The starting design was a 124-residue nanobody directed at (3R)-hydroxymyristoyl-ACP dehydratase from Candidatus Accumulibacter.

Target: MCLMPHVQQIRIDDTSATLQLTVVPSLDYFPGHFPNHPILPGVVQVDWVVRLARQYLGVRCTGFSALRALKFSAPILPGRRLSLQIDWSPERQCLDFAYCDGKRPMSSGQIFFAIGAAG

Starting binder: EVQLVESGGGLVRAGGSLRLSCAASLRTFSSSVLEMGWFRQDPGKEREFVAAINWISGETSYPDSVKGRFTISKDNARNAVYLQMNNLKPEDTAVYYCAVLVELGSNGRFGYYWGQGTQVTVSS

Folding the sequences together gives this model.
Amino acid sequence: MCLMPHVQQIRIDDTSATLQLTVVPSLDYFPGHFPNHPILPGVVQVDWVVRLARQYLGVRCTGFSALRALKFSAPILPGRRLSLQIDWSPERQCLDFAYCDGKRPMSSGQIFFAIGAAG
Amino acid sequence: EVQLVESGGGLVRAGGSLRLSCAASLRTFSSSVLEMGWFRQDPGKEREFVAAINWISGETSYPDSVKGRFTISKDNARNAVYLQMNNLKPEDTAVYYCAVLVELGSNGRFGYYWGQGTQVTVSS
């Protein structure tokens, strides 16, 4: 079983999406699972934002330009239920994202894409 | 800003082993790796997370599909990551991509970069 987001609910409003996600919940229940359970990696968190923005917001971008204001405030564990807010700004070629567990901020940042057809 | 050099892919029979390597070449000495990982993609399928290692804590992460067979490790001096793949199965056939999160020196600047990928083919 792959570590993948399960989108349980989604609300789309113009260039914004609010998603309710589950991080692979079945891993937490296997007998013999390591007590030091892996944290959802930052590389995966960024990958999910880009993939979900492409899927649900129709974002069409050719390459990363920069990441800014990146914060990993609290570790995201497998099996957690999260909200993910994604806001697309076409003028700036920027995705703003925030992962939250209820009202607790978990991680956030800004993903900038290259202007034009840079690939 | 950052170049990733991947190597180690190839053709192997089921049950065999391969070791993938990926080195991050940082443009400036003030830049530092925060995390590196591996993803894979088979034609017609979505990209799949394979392994990650946090540069500060050393913590590793794997999905169940590869846990116990694949091991990620790092070399801090070279900013390199390795993926040891044992007991390979035909379903492990894919293009494997290295990914890196980098702090680019000063306040508020980070990078997220992908390698070009290396083909792994596991024959039955």

Structures and binding effects alike were computed, not measured. Residues are numbered sequentially along each chain, without an antibody scheme.

The binder sat over target P41 and the helix carrying G42, V43 and V44. In CDR1, E35 hydrogen-bonded to the backbone of target G42 and V43, and in CDR2, S61 bonded to that of target I39. CDR3 laid L101 and Y112 against the helix and F110 against target L67 and L70. From the framework, F39 and F49 added packing, and E46 formed a salt bridge with target R51.

## Trial 1: G108H+G111N

G108H+G111N was predicted to be strongly unfavorable for binding. These CDR3 glycines had only grazed the target around L67, yet the variant had no reliable pose. The loop may need glycine's flexibility at one or both sites.

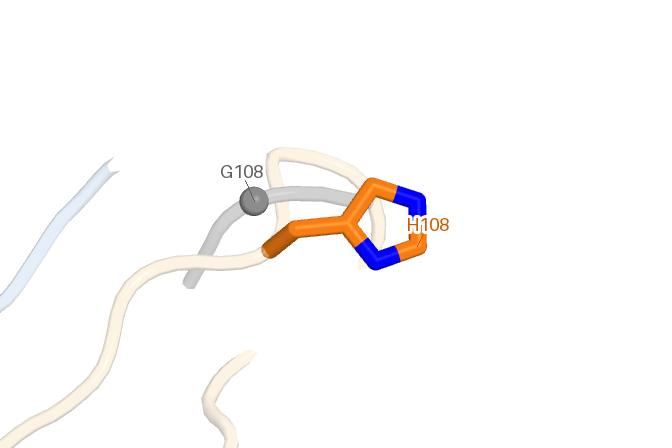
G108H overlaid on the earlier pose, with no target residue near enough to draw; close-ups show old side chains gray, new ones orange and target residues blue. Throughout, dashed lines are the polar contacts of just the one model drawn; some don't hold up in repeat predictions, and the text doesn't count them.

## Trial 2: L34Y+E59S+F110W

The binder was changed by L34Y+E59S+F110W, and predicted binding was enhanced. Y34 reached target F72, where leucine had made no steady contact. In CDR2, S59 hydrogen-bonded to the backbone of target H37 and packed against I39. W110 kept phenylalanine's contacts and added a hydrogen bond to the backbone of target L70, plausibly through its indole NH. All three mutations entered the running best, their separate contributions unresolved.

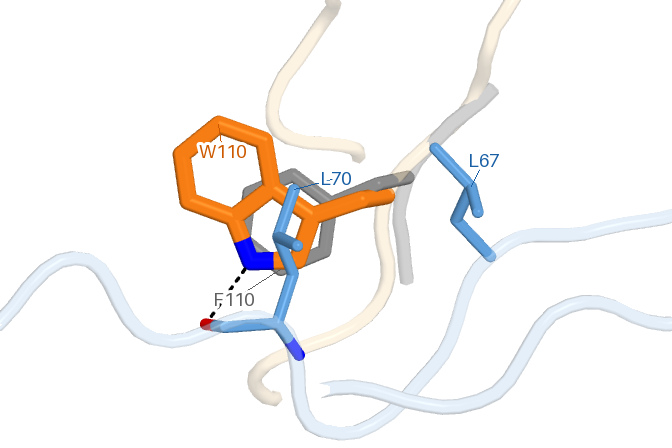
F110W beside target L67 and L70.

## Trial 3: W110I

Introducing W110I sharply lowered predicted affinity, and no dependable pose remained. Tryptophan had lain against target L67 and L70. Since phenylalanine had also fitted there, the site probably favors a broad aromatic ring over a short, branched side chain.

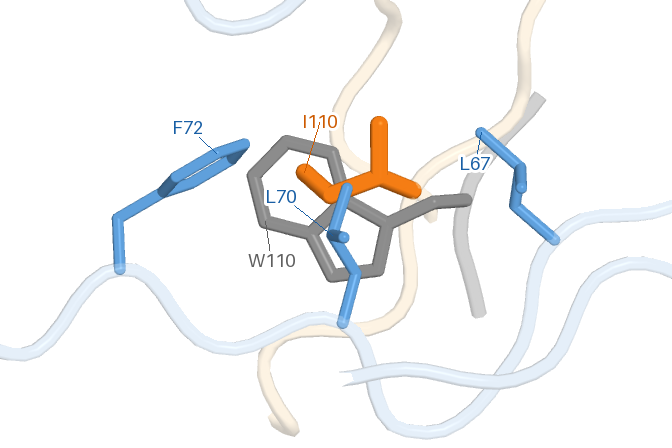
W110I overlaid on the earlier pose, near target L67, L70 and F72.

## Trial 4: E35F

Modelling placed E35F far below the running best. The binder could no longer be positioned with confidence, perhaps because phenylalanine cannot accept the hydrogen bonds that glutamate had made with the backbone of target G42 and V43.

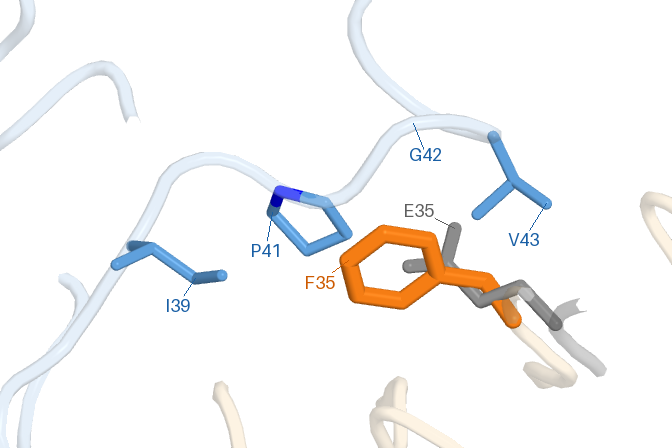
E35F beside target I39, P41, G42 and V43.

## Trial 5: L101D

With L101D, the binder was expected to be a much looser partner. Leucine had packed against target G42, V43 and F72, whereas the variant found no convincing pose. Burying a charge against this nonpolar patch was probably costly.

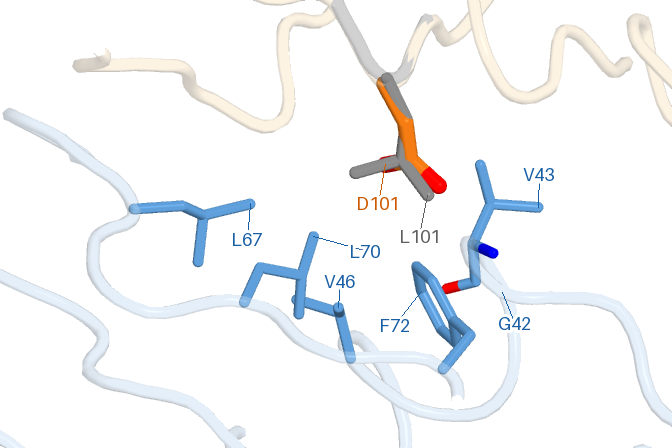
L101D overlaid on the earlier pose, near target G42, V43, L70 and F72.

## Trial 6: E35K+S59V

E35K+S59V made the binder bind far worse in the model, leaving its placement uncertain. Lysine reversed the charge facing target G42 and V43, and valine removed the hydroxyl available to the backbone of target H37. Either change could have contributed.

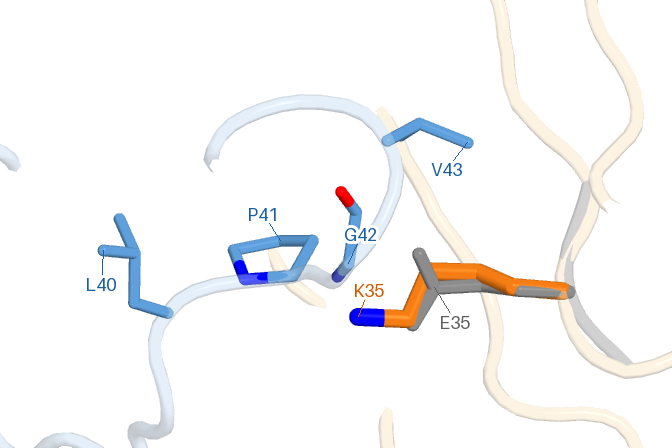
E35K overlaid on the earlier pose, near target L40, P41, G42 and V43.

## Trial 7: Y34W+S59V+Y112M

Y34W+S59V+Y112M was computed to be unfavorable. W34 only brushed target F72, and V59 lost the hydrogen bond to target H37. M112 preserved tyrosine's packing against target V43, V46, F64 and L67 but lost its bond to the V43 backbone. The pose survived, suggesting that lysine had been the larger disturbance in trial 6.

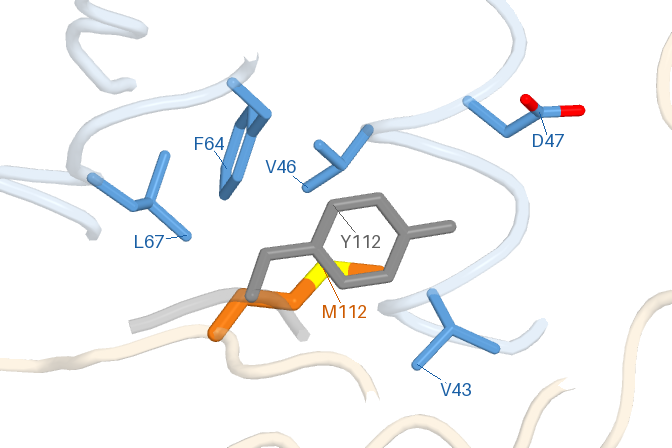
Y112M among target V43, V46, D47, F64 and L67.

## Trial 8: S61I

The binder was changed by S61I, and a large impairment of binding was predicted. Isoleucine kept contact with target P41 and reached L3, but gave up the hydrogen bond to the I39 backbone. Binder F49 also lost its packing on target P41. Added bulk apparently could not replace a small, well-placed hydroxyl.

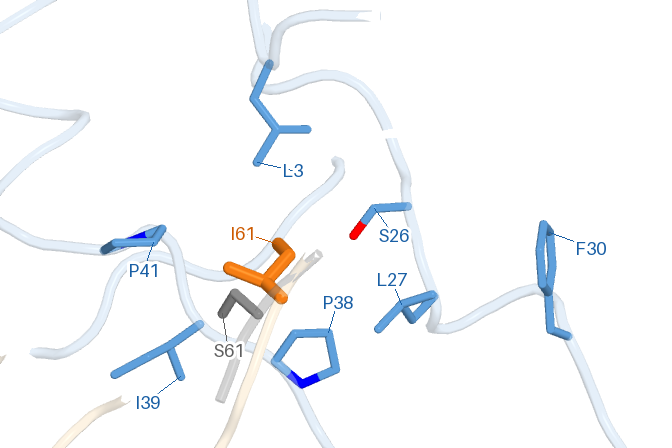
S61I near target L3, F30, I39 and P41.

## Trial 9: E35L+R109K+Y112R

Introducing E35L+R109K+Y112R greatly reduced expected affinity and left no trustworthy pose. Leucine removed the carboxylate facing target G42 and V43, while lysine kept a positive charge near target R68. Arginine brought charge to tyrosine's largely hydrophobic site. No single cause could be isolated.

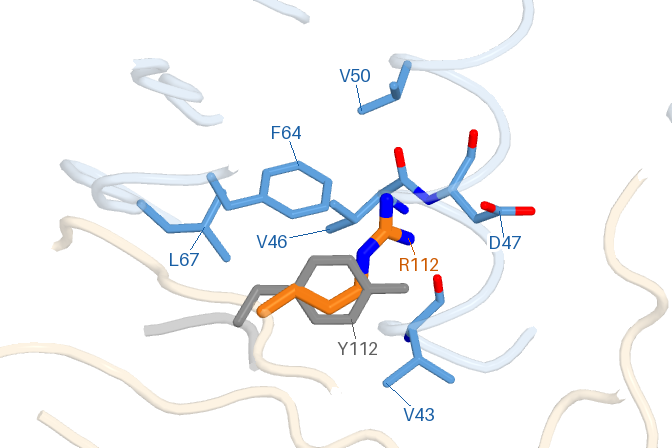
Y112R overlaid on the earlier pose, near target V43, V46, F64 and L67.

## Trial 10: Y34R+S61R+L101I

Prediction ranked Y34R+S61R+L101I far below the running best, without a settled pose. Long, charged arginines replaced the ring against target F72 and the small serine bonded to target I39, while isoleucine reshaped the contact with the target helix. Any of these might have disturbed the fit.

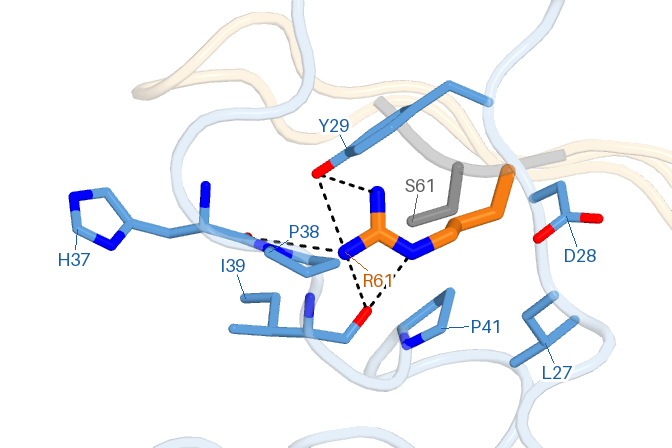
S61R near target D28, H37, I39 and P41.

## Trial 11: S59G+S61F+W110Q

With S59G+S61F+W110Q, the target was predicted to have a much looser partner, one that could not be reliably placed. Both CDR2 hydroxyls serving the backbone of target H37 and I39 were gone, as was the ring against target L67 and L70. These losses may have compounded.

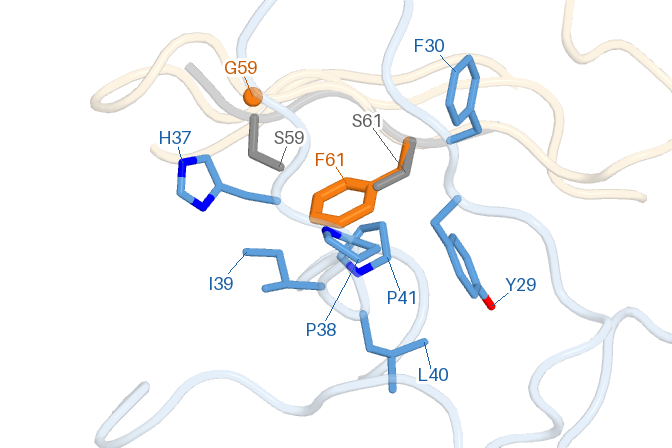
S61F and S59G overlaid on the earlier pose, near target H37, I39 and P41.

## Trial 12: Y34V

Y34V made modelled binding far worse, and no clear pose emerged. Valine was probably too short to reach target F72. That cannot fully explain the result, however, because the starting design had held its pose with a leucine that made no steady contact.

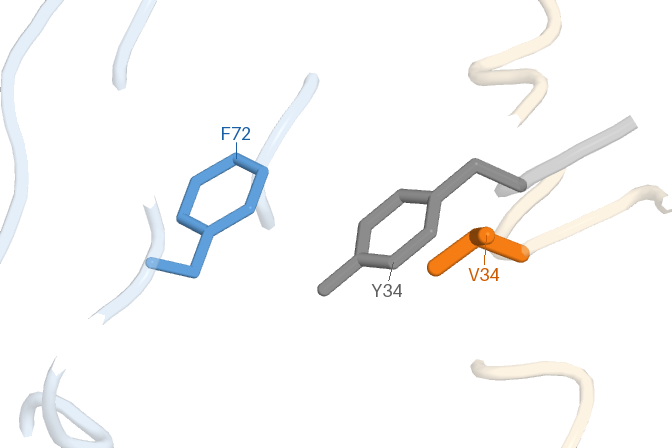
Y34V beside target F72.

## Trial 13: Y34F+G111P

Y34F+G111P was predicted to be highly unfavorable, with an unresolved pose. Phenylalanine retained a ring for target F72, and G111 had made no steady contact, so the contacts offered little explanation. Proline may have distorted CDR3 between W110 and Y112, although loss of the Y34 hydroxyl could also have mattered.

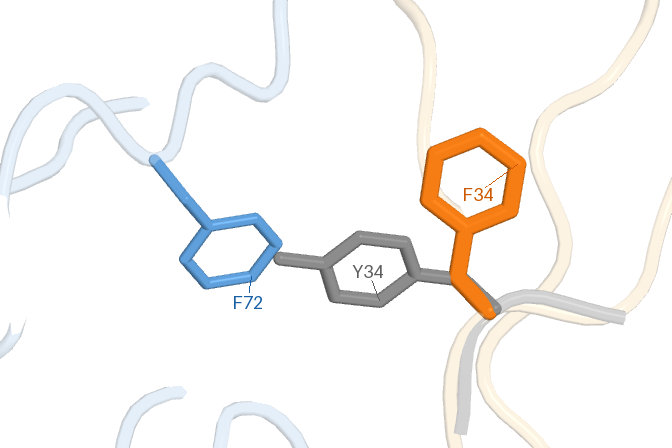
Y34F overlaid on the earlier pose, near target F72.

## Trial 14: Y34D+W110F+Y112F

The binder was changed by Y34D+W110F+Y112F, and computed binding was severely impaired. D34 lost contact with target F72. F110 still packed against target L70 but lost its hydrogen bonds and its packing on L67, while F112 kept its packing without the bond to target V43. Binder S61 also lost its bond to target I39. Retaining the two CDR3 rings was not enough in this combination.

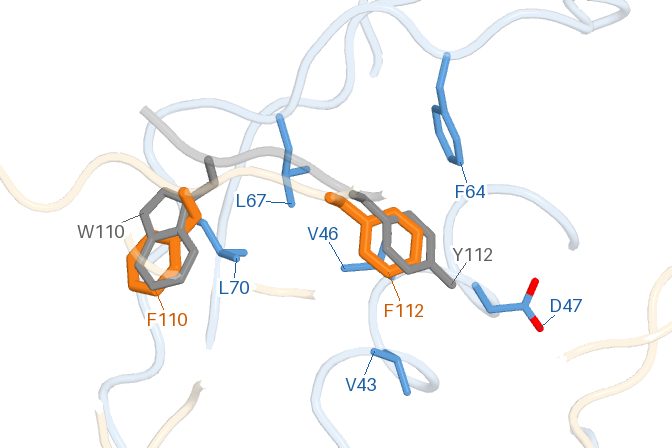
Y112F and W110F near target V43, V46, F64, L67 and L70.

## Trial 15: Y34V+E35W

Introducing Y34V+E35W lowered predicted affinity steeply and gave no credible pose. Tryptophan replaced the carboxylate at target G42 and V43 with a bulky ring. Because Y34V alone had already lost the pose, tryptophan's own effect remained unknown.

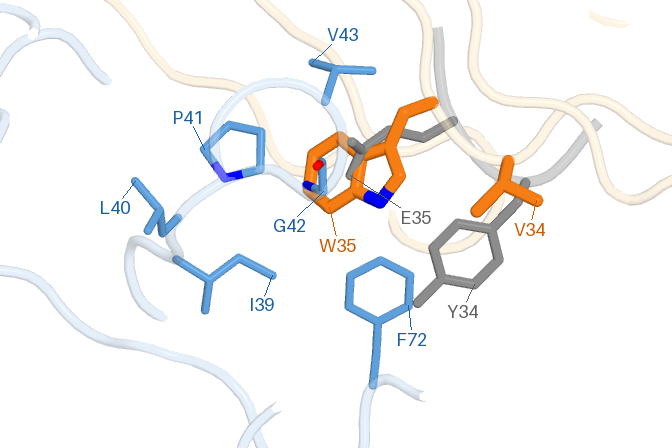
E35W and Y34V near target P41, G42, V43 and F72.

## Trial 16: Y34V+L101I

Modelling put Y34V+L101I far beneath the running best, and the pose was undetermined. Both original side chains had touched target F72. Isoleucine did not rescue Y34V, but whether it would be tolerated alone was not established.

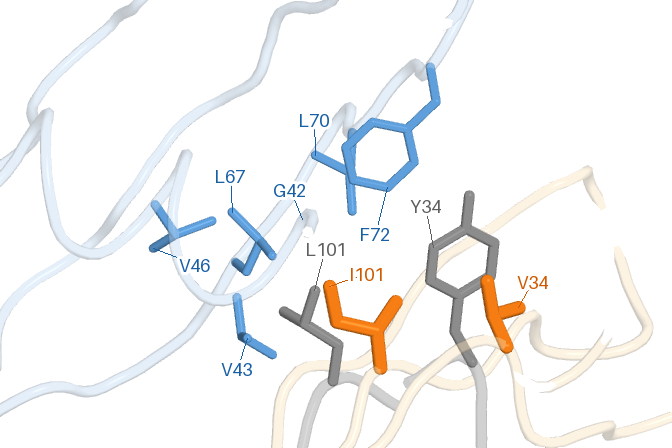
L101I and Y34V near target G42, V43, L70 and F72.

## Trial 17: E35D

With E35D, the binder was expected to be a tighter partner, and it became the running best. Aspartate kept both hydrogen bonds to the backbone of target G42 and V43, and packed against G42 instead of P41. Binder L101 exchanged contact with target V43 for L70. A carboxylate suits the exposed backbone NH groups at the start of a helix, and the shorter side chain may have allowed closer seating.

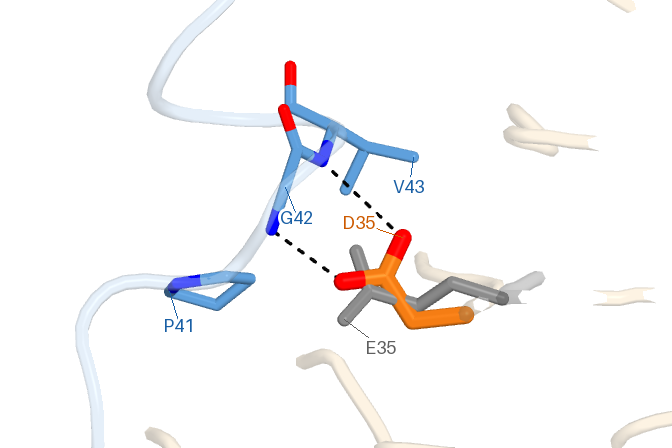
E35D beside target P41, G42 and V43.

## Trial 18: V100I+R109L

V100I+R109L made the binder bind better in the model, and both mutations were kept. In CDR3, I100 only skimmed target V43, as valine had. L109 packed against target R68, where arginine had placed a like charge. Relief of that repulsion was a plausible cause, although neither mutation was tested alone.

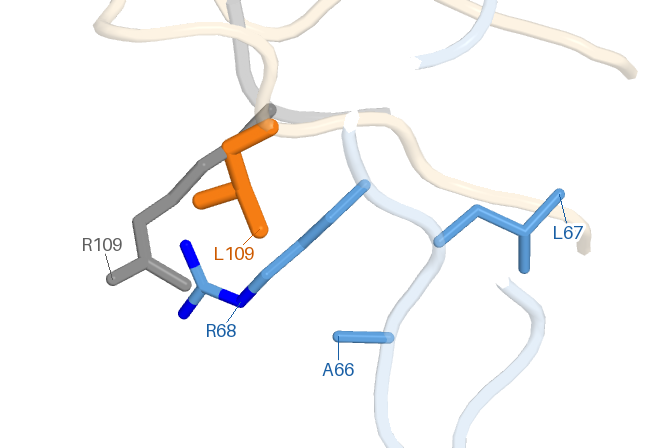
R109L beside target A66, L67 and R68.

## The final design

The best design overall carried L34Y+E35D+E59S+V100I+R109L+F110W. It was predicted to bind far better than the start, with a confidently modelled interface.

Final binder: EVQLVESGGGLVRAGGSLRLSCAASLRTFSSSVYDMGWFRQDPGKEREFVAAINWISGSTSYPDSVKGRFTISKDNARNAVYLQMNNLKPEDTAVYYCAILVELGSNGLWGYYWGQGTQVTVSS

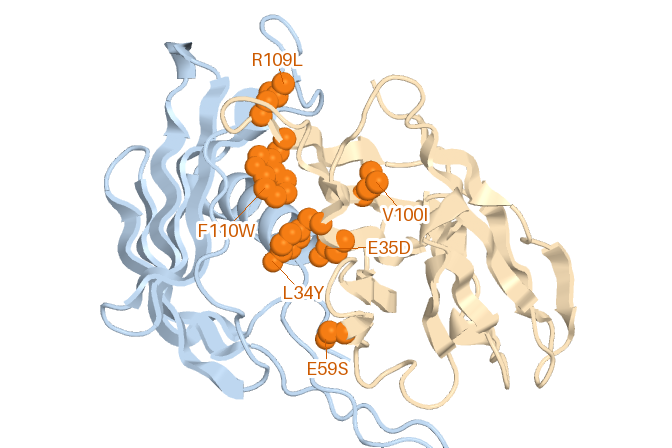
The final complex, with the target pale blue, the binder pale orange and side chains differing from the start as orange spheres.

The predictions favored a binder that pairs hydrogen bonds to the target backbone with nonpolar packing. Binder position 35 called for a carboxylate at target G42 and V43, preferably aspartate. Serine suited position 61 at target I39 and, on evidence from combined mutations only, position 59 at target H37.

The packing was carried by binder Y34 at target F72, L101 between the helix and target L70 and F72, W110 at target L67 and L70, and Y112 at target V43, V46, F64 and L67. Binder F39 and F49 contributed but were never varied, and a nonpolar residue at 109 appeared to suit target R68.

The predictions argued against removing the acid at 35, placing a charge at 101, adding bulk at 61, or using valine at 34 or isoleucine at 110. More tentatively, they favored leaving binder glycines 108 and 111 intact.